User: The target is the JHE-like toxin PirA from Pseudomonas aeruginosa: MEEKNSETQLIDRDADQVVSESPQGEKSVMQVRADLMVPAHQSAQGARWDTPIIPEIHPSYYVSNSGPADIVRAIFYWSHSFTSKWFEYSDVTVARGATERLSAPGNSLYYSKVVVFNDTDKPAYVSVSVAR

The starting antibody Fv, with heavy (H:) and light (L:) chains each numbered sequentially, is: VH: EVKLVESGGGLVAPGGSLKLSCAASGFIFSKYEMSWVRQTPEKRLEWVAYITSPNGETYYPDTVKGRFTISRDNAKNTLYLQMSSLKSEDTAIYYCIRLARGIFYWGQGTTLTVSS VL: DVLMTQTPLSLPVSLGDQASISCRSSQTLDDDDDESYLEWYLQKPGQSPKLLIYRVSNRASGVPDRFSGSGSGTDFTLKISRVEAEDLGVYYCFQAFDGQMTFGGGTKLEIK

Predicted structure:
Amino acid sequence: MEEKNSETQLIDRDADQVVSESPQGEKSVMQVRADLMVPAHQSAQGARWDTPIIPEIHPSYYVSNSGPADIVRAIFYWSHSFTSKWFEYSDVTVARGATERLSAPGNSLYYSKVVVFNDTDKPAYVSVSVAR
Amino acid sequence: EVKLVESGGGLVAPGGSLKLSCAASGFIFSKYEMSWVRQTPEKRLEWVAYITSPNGETYYPDTVKGRFTISRDNAKNTLYLQMSSLKSEDTAIYYCIRLARGIFYWGQGTTLTVSS
Amino acid sequence: DVLMTQTPLSLPVSLGDQASISCRSSQTLDDDDDESYLEWYLQKPGQSPKLLIYRVSNRASGVPDRFSGSGSGTDFTLKISRVEAEDLGVYYCFQAFDGQMTFGGGTKLEIK
């Protein structure tokens, strides 16, 4: 019962969680979207992790496309401590029925996010998860 | 305890060069982005250089671009500012800064005076 | 570049007075989530600047509750409810939202 509660919450839905807290009460929150719908000709954020007080190593992600869109593009973005600009580190294209690894740089970052782009005429049902 | 200690300031003639150092301790230096900020005799605070982590990309305002170079040696936990073609307007206290959004750690500063 | 305008430039007070310092930016400092990114620093004589307030209204560790910050968009205020001798010095507002770092011109808090 107790294992089911913890494990089920992490596996079966959006995995928002507090990862760390600064002495001033600043929180480091990782968001990962296991069930993301990206409308036709739109984009959506699939993951976000802000570590502005204590920079952390940010993970790579798996990105799955269940369709009906035939293809989506996922981009790993990162940002510096004092800019509002986002920089592309890597990207993948994910065909319907496929899962691809979206690489992180492996060093400490202040901010990262994953954005999924759907340039097709159909919605895209996408799952994002932390890769090992 | 986070500690930043600047050194290398002094008196320099216009057109001269000087290299500042900042010794860092009490944190994992390579994790952090770093900056130099100066305070003029008029008490204005001006950003003069920024270096990212991990790639070591560097950024400068137009007032110093081409004359100042920020660099870091992660193995020595040291930040540098190489200054050249110095002008009287560069006279200031130079602070080494560890960057975190909303929270700076400032060194004690080192003074540069550019005077003929 | 984002311009930061502080007023007043000099603020003479008696101990125990309230003090209020204004900072105006030439562009909004709000992000897409309506969070504003503005900091306040105090530089006491002979010292480096020290953080007082981050993200408009959050006091840094060890900062007394007589300091408070408020505002959003382009208009921000620092208030000191009862000035003490240890509060004297120069106050700076600061932003880095546009990818460059900009300080206000400073406000000197001094005894009448």

All structures and outcomes here are computed, not measured. What does H:Thr52Tyr do?

Expert: It ranks worse than the start. Neither threonine nor the bulkier tyrosine at this CDR-H2 position gives a reliable binding mode, so contacts cannot say why.

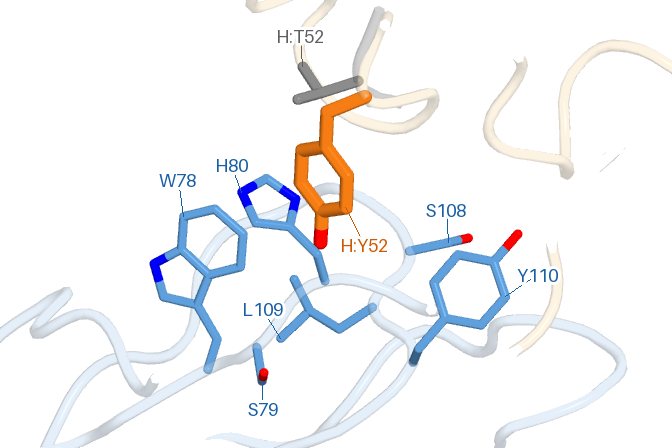
H:Thr52Tyr near target Trp78 and His80, with the old binder overlaid on the new pose (old side chain gray, new orange, target blue). The close-ups each come from a single predicted structure, whose polar contacts are dashed; only those that persist from model to model count as bonds in the text.

User: And H:Tyr50Gly/H:Thr52Ile/H:Ala100Glu?

Expert: This also ranks worse. CDR-H2 loses a ring and CDR-H3 gains a charge, but the docking remains uncertain.

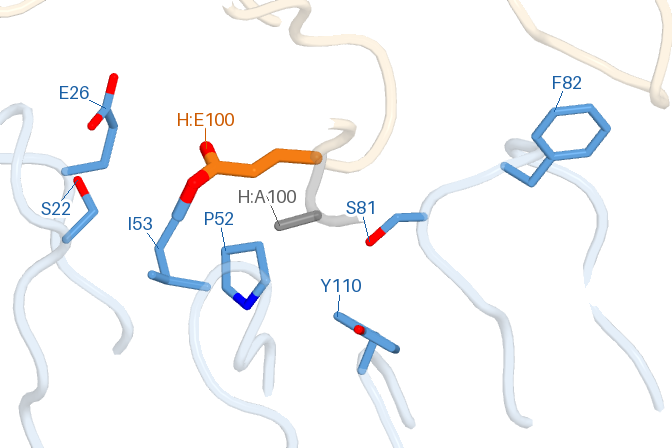
H:Ala100Glu with target Ser81, Phe82 and Tyr110.

User: What about H:Lys31Leu/H:Glu33Tyr/H:Arg101Leu/H:Phe104Trp?

Expert: The set is predicted to be deleterious. Trading charges for hydrophobic bulk in CDR-H1 and CDR-H3 yields no dependable placement.

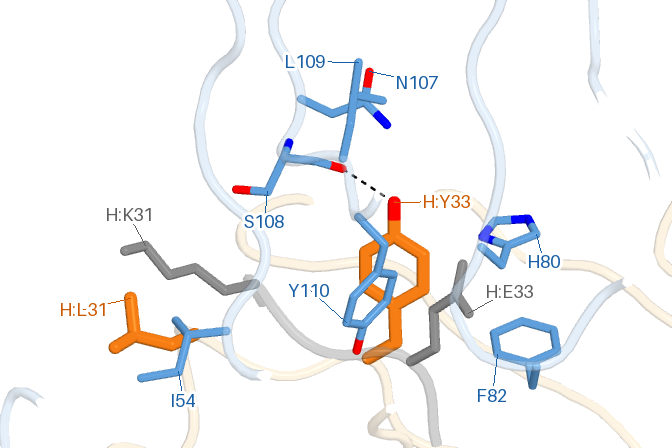
H:Glu33Tyr and H:Lys31Leu with target Ile54, His80 and Tyr110.

User: How does H:Arg101Tyr/L:Tyr54Asp/L:Arg55Lys/L:Phe94Tyr fare?

Expert: It ranks worse. The swaps span CDR-H3, the light framework, CDR-L2 and CDR-L3, and no trustworthy interface emerges to explain the result.

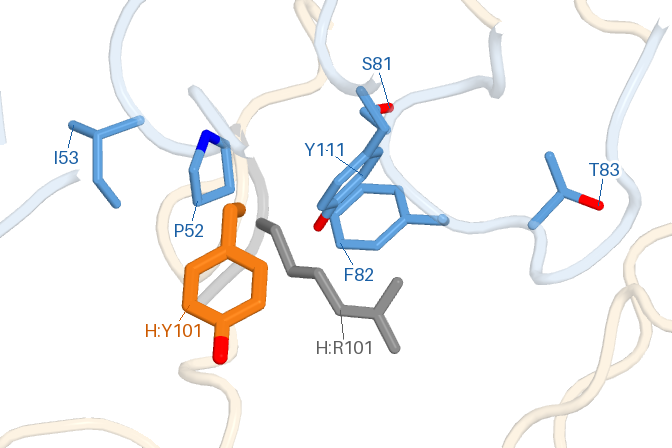
H:Arg101Tyr with target Ser81, Phe82 and Tyr111.

User: And L:Ala96Lys?

Expert: A long, charged side chain at this CDR-L3 position is predicted to be deleterious. The pose is still unresolved.

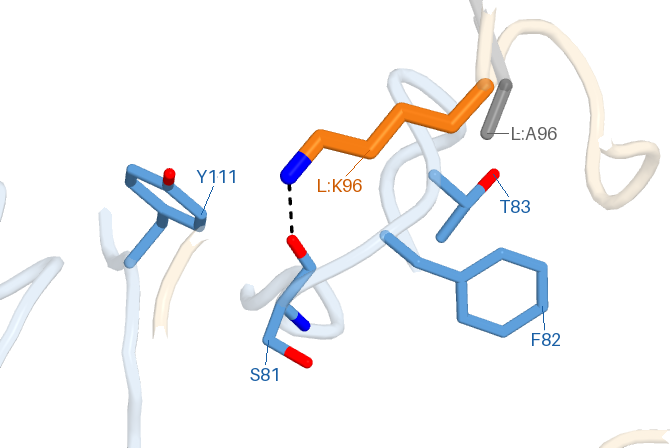
L:Ala96Lys near target Phe82 and Thr83, with the old binder overlaid on the new pose.

User: What about H:Tyr32Val/H:Ser53Arg/L:Tyr54His/L:Arg55Gln?

Expert: It ranks worse, so the start remains the best design so far. Replacing these residues in CDR-H1, CDR-H2 and around CDR-L2 leaves no credible contacts to interpret.

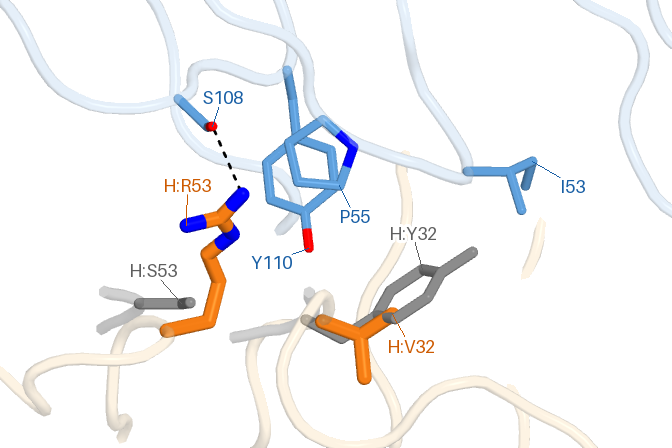
H:Ser53Arg and H:Tyr32Val near target Pro55 and Tyr110, with the old binder overlaid on the new pose.

User: What does L:Asp31Asn/L:Asp32Gln/L:Phe97Tyr/L:Gly99Leu do?

Expert: It ranks better and becomes the best design so far, with a defined pose on the target's His80–Trp86 loop. In CDR-L1, L:Asn31 and L:Gln32 rest against target Ser84 and Trp86, respectively, and hydrogen-bond to their backbones. In CDR-L3, L:Tyr97 pairs its backbone with target Ser84 and Lys85 and leans on the lysine, while L:Leu99 meets target His80.

Unlike aspartates, amides can donate hydrogen bonds to backbone carbonyls, and leucine offers packing surface that glycine lacks. Both may help, but no swap can be credited alone.

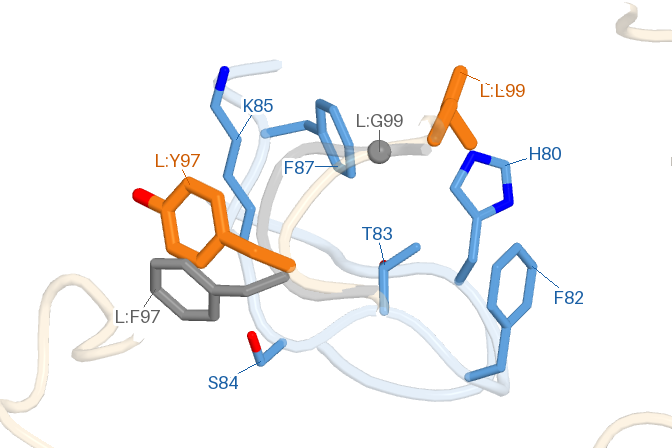
L:Phe97Tyr and L:Gly99Leu near target His80, Ser84 and Lys85, with the old binder overlaid on the new pose.

User: From that design, what about H:Glu33Ile?

Expert: It ranks worse. This CDR-H1 glutamate hydrogen-bonds to target His80 and Ser81, including the serine's backbone, and lies against Tyr110. Isoleucine's side chain cannot make those bonds, which probably explains why the pose becomes uncertain.

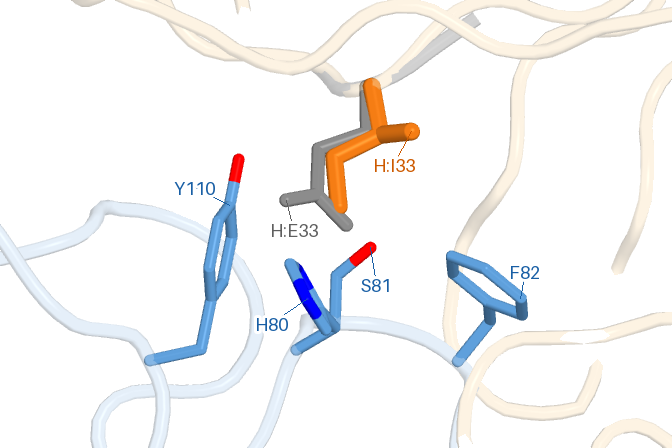
H:Glu33Ile near target His80, Ser81 and Tyr110, with the variant overlaid on the earlier pose.

User: And H:Glu33Gly/H:Phe104Tyr/L:Asp33Ile/L:Leu99Tyr?

Expert: This ranks far worse, with no reliable pose. It removes the H:Glu33 carboxylate along with that of L:Asp33, which forms salt bridges with target Arg48 and Lys113 and a hydrogen bond to Trp86. It also alters the side chains touching target Phe82 and His80. Losing both acids is a plausible cause, though the effects cannot be separated.

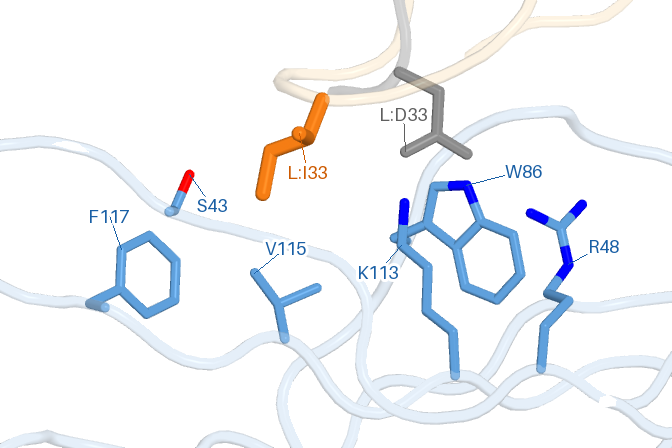
L:Asp33Ile with target Arg48, Trp86 and Lys113.

User: How about H:Tyr50His/H:Thr52Gln/L:Tyr97Gly/L:Leu99Phe?

Expert: It is predicted to be deleterious, and the pose shifts. H:Tyr50 hydrogen-bonds to target His80 and presses against it and Phe82, whereas histidine only grazes His80. L:Gly97 loses the backbone pairing with target Ser84 and Lys85, and H:Arg101 loses its pairing with Ser81.

There are gains: H:Gln52 reaches target Trp78 and His80, L:Phe99 adds Phe87, and H:Lys31 forms a salt bridge with Glu56. These apparently do not compensate for the lost contacts along the loop.

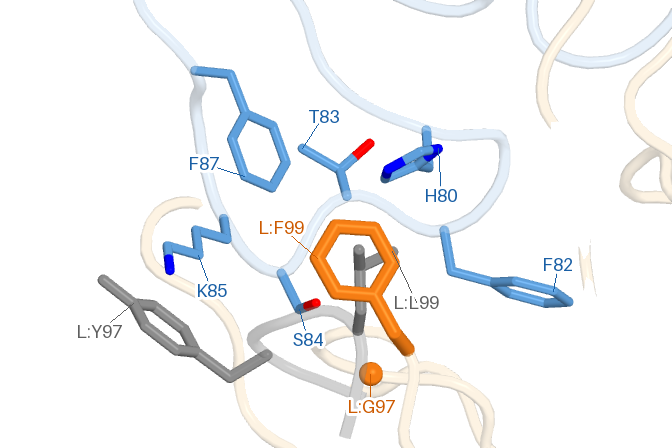
L:Leu99Phe and L:Tyr97Gly with target His80, Ser84, Lys85 and Phe87.

User: What about H:Tyr59Phe/H:Ala100Ser/L:Tyr37Phe/L:Leu99Met?

Expert: The combination ranks worse, and its docking is unreliable. Beforehand, L:Tyr37 contacts target Ser84, L:Leu99 contacts His80, H:Ala100 brushes Ser81 and Phe82, and H:Tyr59 has no consistent partner. The swaps are conservative, and the contacts do not reveal which matters.

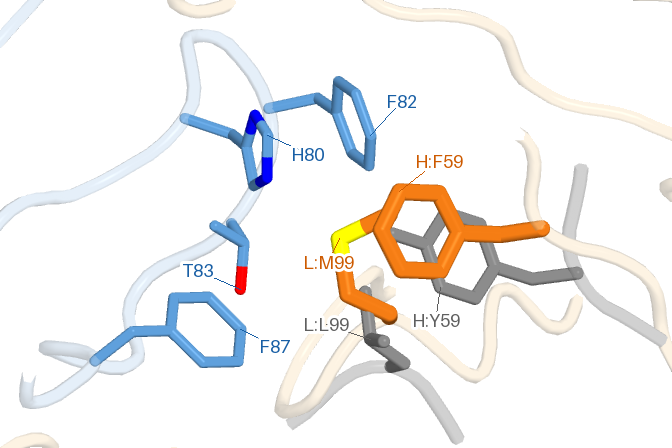
L:Leu99Met and H:Tyr59Phe with target His80, Phe82 and Phe87.

User: And H:Phe104Met?

Expert: It ranks far worse. The CDR-H3 phenylalanine sits against target Phe82, and with methionine the pose is no longer dependable. Tyrosine and tryptophan also appear here only in losing combinations, so the fit may depend on phenylalanine's particular shape.

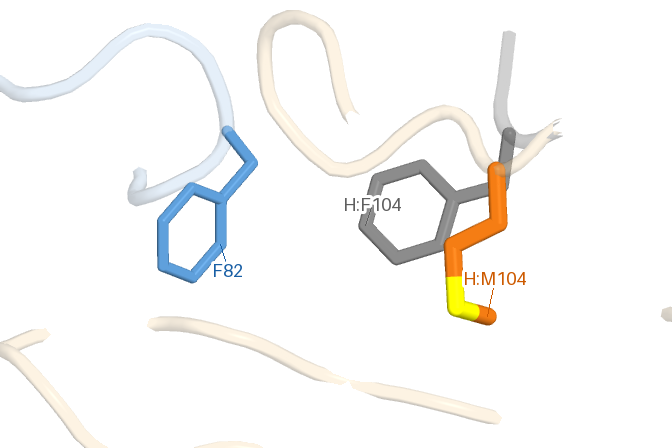
H:Phe104Met near target Phe82, with the variant overlaid on the earlier pose.

User: What does H:Arg101Phe/L:Asn31Glu/L:Gln32Ile do?

Expert: It is predicted to be deleterious, leaving no clear binding mode. Despite lying near the like-charged target Arg48, H:Arg101 hydrogen-bonds to Ser79 and the backbones of Ser81 and Thr83, and rests against Phe82 and Tyr111. Phenylalanine could supply packing but no side-chain hydrogen bonds. Both CDR-L1 amides go too, so the cost may be shared.

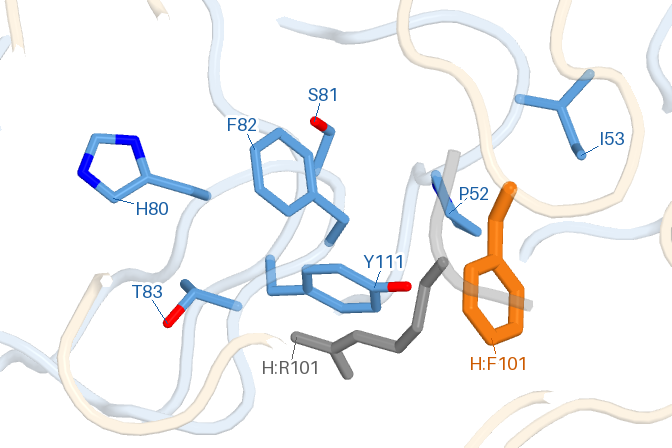
H:Arg101Phe with target Ser81, Phe82, Thr83 and Tyr111.

User: How does L:Ala96Ile fare?

Expert: It ranks far worse. Alanine tucks against target Phe82 while its backbone bonds to that of Ser84, and isoleucine leaves the placement uncertain. Since lysine also ranks worse here, there is probably room only for a small side chain.

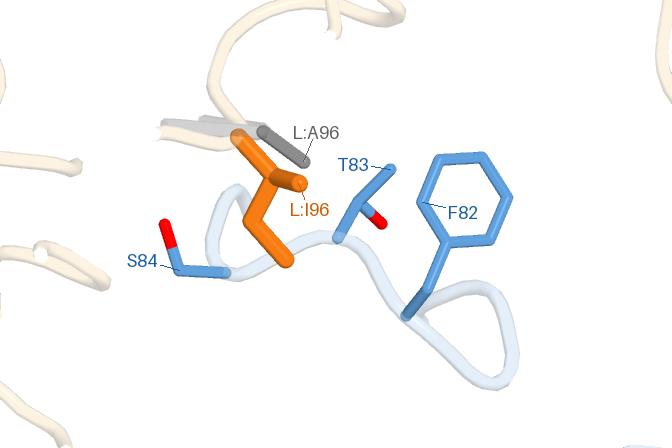
L:Ala96Ile near target Phe82 and Ser84, with the variant overlaid on the earlier pose.

User: What about H:Lys31Trp?

Expert: This swap is predicted to be beneficial and gives the best design so far. Like lysine, tryptophan contacts target Ile54 and Pro55 and bonds through its backbone to Tyr110, but it also reaches Ile53. Its broad ring likely suits this hydrophobic patch. Leucine here belongs to a losing set from before any pose is defined, so it says little.

Elsewhere, L:Gln32 trades its bond to the target Trp86 backbone for one to Lys113 and contact with Tyr77, and L:Ala96 slips off Phe82.

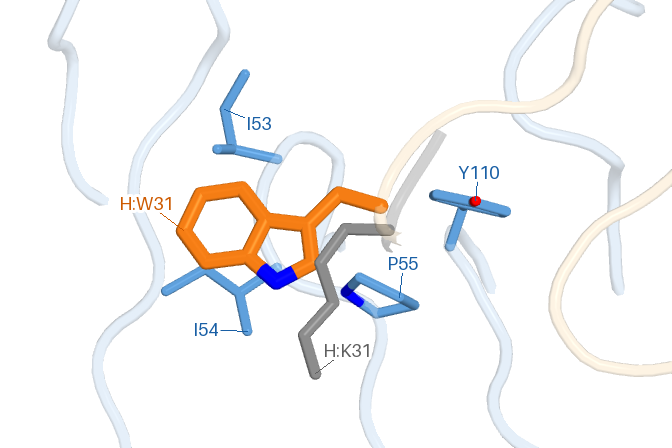
H:Lys31Trp with target Ile53, Ile54, Pro55 and Tyr110.

User: Building on that, what about H:Ile28Thr/H:Ile103Asp/L:Asp34Gly?

Expert: It ranks better and is carried forward. H:Ile103 lies against target Pro23 and Gln24, which aspartate only skims. The other two positions, in CDR-H1 and CDR-L1, have no steady partner before or after.

Meanwhile, H:Tyr50 gains a hydrogen bond and packing with target His80, H:Glu33 shifts its packing from Phe82 to Ser81, and L:Gln32 leaves Trp86. The swapped residues' own contacts do not explain the improvement, which may be indirect.

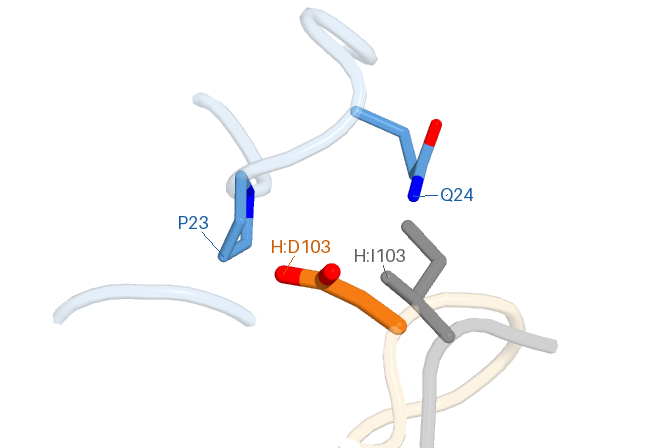
H:Ile103Asp with target Pro23 and Gln24.

User: Which design comes out best overall?

Expert: The one from that step, which ranks far better than the start, although its predicted interface is only moderately confident. It carries H:Ile28Thr/H:Lys31Trp/H:Ile103Asp and L:Asp31Asn/L:Asp32Gln/L:Asp34Gly/L:Phe97Tyr/L:Gly99Leu.

Its sequence is: VH: EVKLVESGGGLVAPGGSLKLSCAASGFTFSWYEMSWVRQTPEKRLEWVAYITSPNGETYYPDTVKGRFTISRDNAKNTLYLQMSSLKSEDTAIYYCIRLARGDFYWGQGTTLTVSS VL: DVLMTQTPLSLPVSLGDQASISCRSSQTLDNQDGESYLEWYLQKPGQSPKLLIYRVSNRASGVPDRFSGSGSGTDFTLKISRVEAEDLGVYYCFQAYDLQMTFGGGTKLEIK

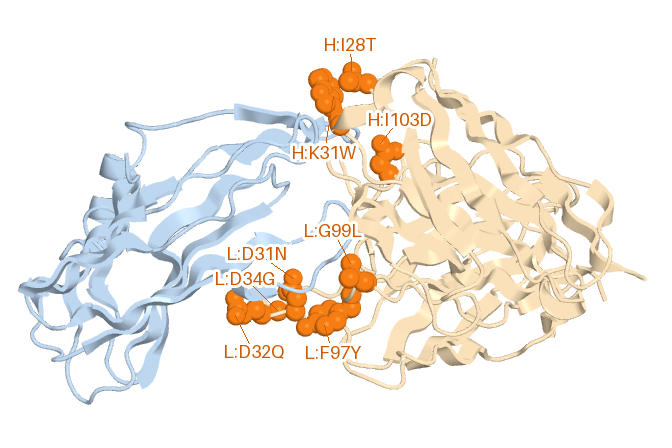
The whole final complex, with the target pale blue, the binder pale orange and side chains differing from the start as orange spheres.

User: What does this target want from a binder?

Expert: The predictions favor a close fit around the target's His80–Trp86 loop. Its Phe82 is surrounded by H:Phe104, H:Tyr50, H:Leu99, H:Arg101, L:Met101 and, in the final model, L:Ala96 again. The loop's polar groups take hydrogen bonds from H:Glu33, H:Tyr50, H:Arg101, L:Asn31 and the L:Tyr97 backbone, while L:Leu99 covers His80.

Around the loop, the models favor a large aromatic, H:Trp31, on target Ile53–Pro55, and complementary charges: L:Asp33 with target Arg48 and Lys113, L:Asp98 with Lys85, and L:Arg55 with Glu26.

Single swaps argue most clearly against enlarging L:Ala96, replacing the H:Phe104 ring with a flexible chain, or making H:Glu33 hydrophobic. Combined swaps suggest, less firmly, also avoiding hydrophobic replacements for H:Arg101, L:Gln32 and L:Asp33.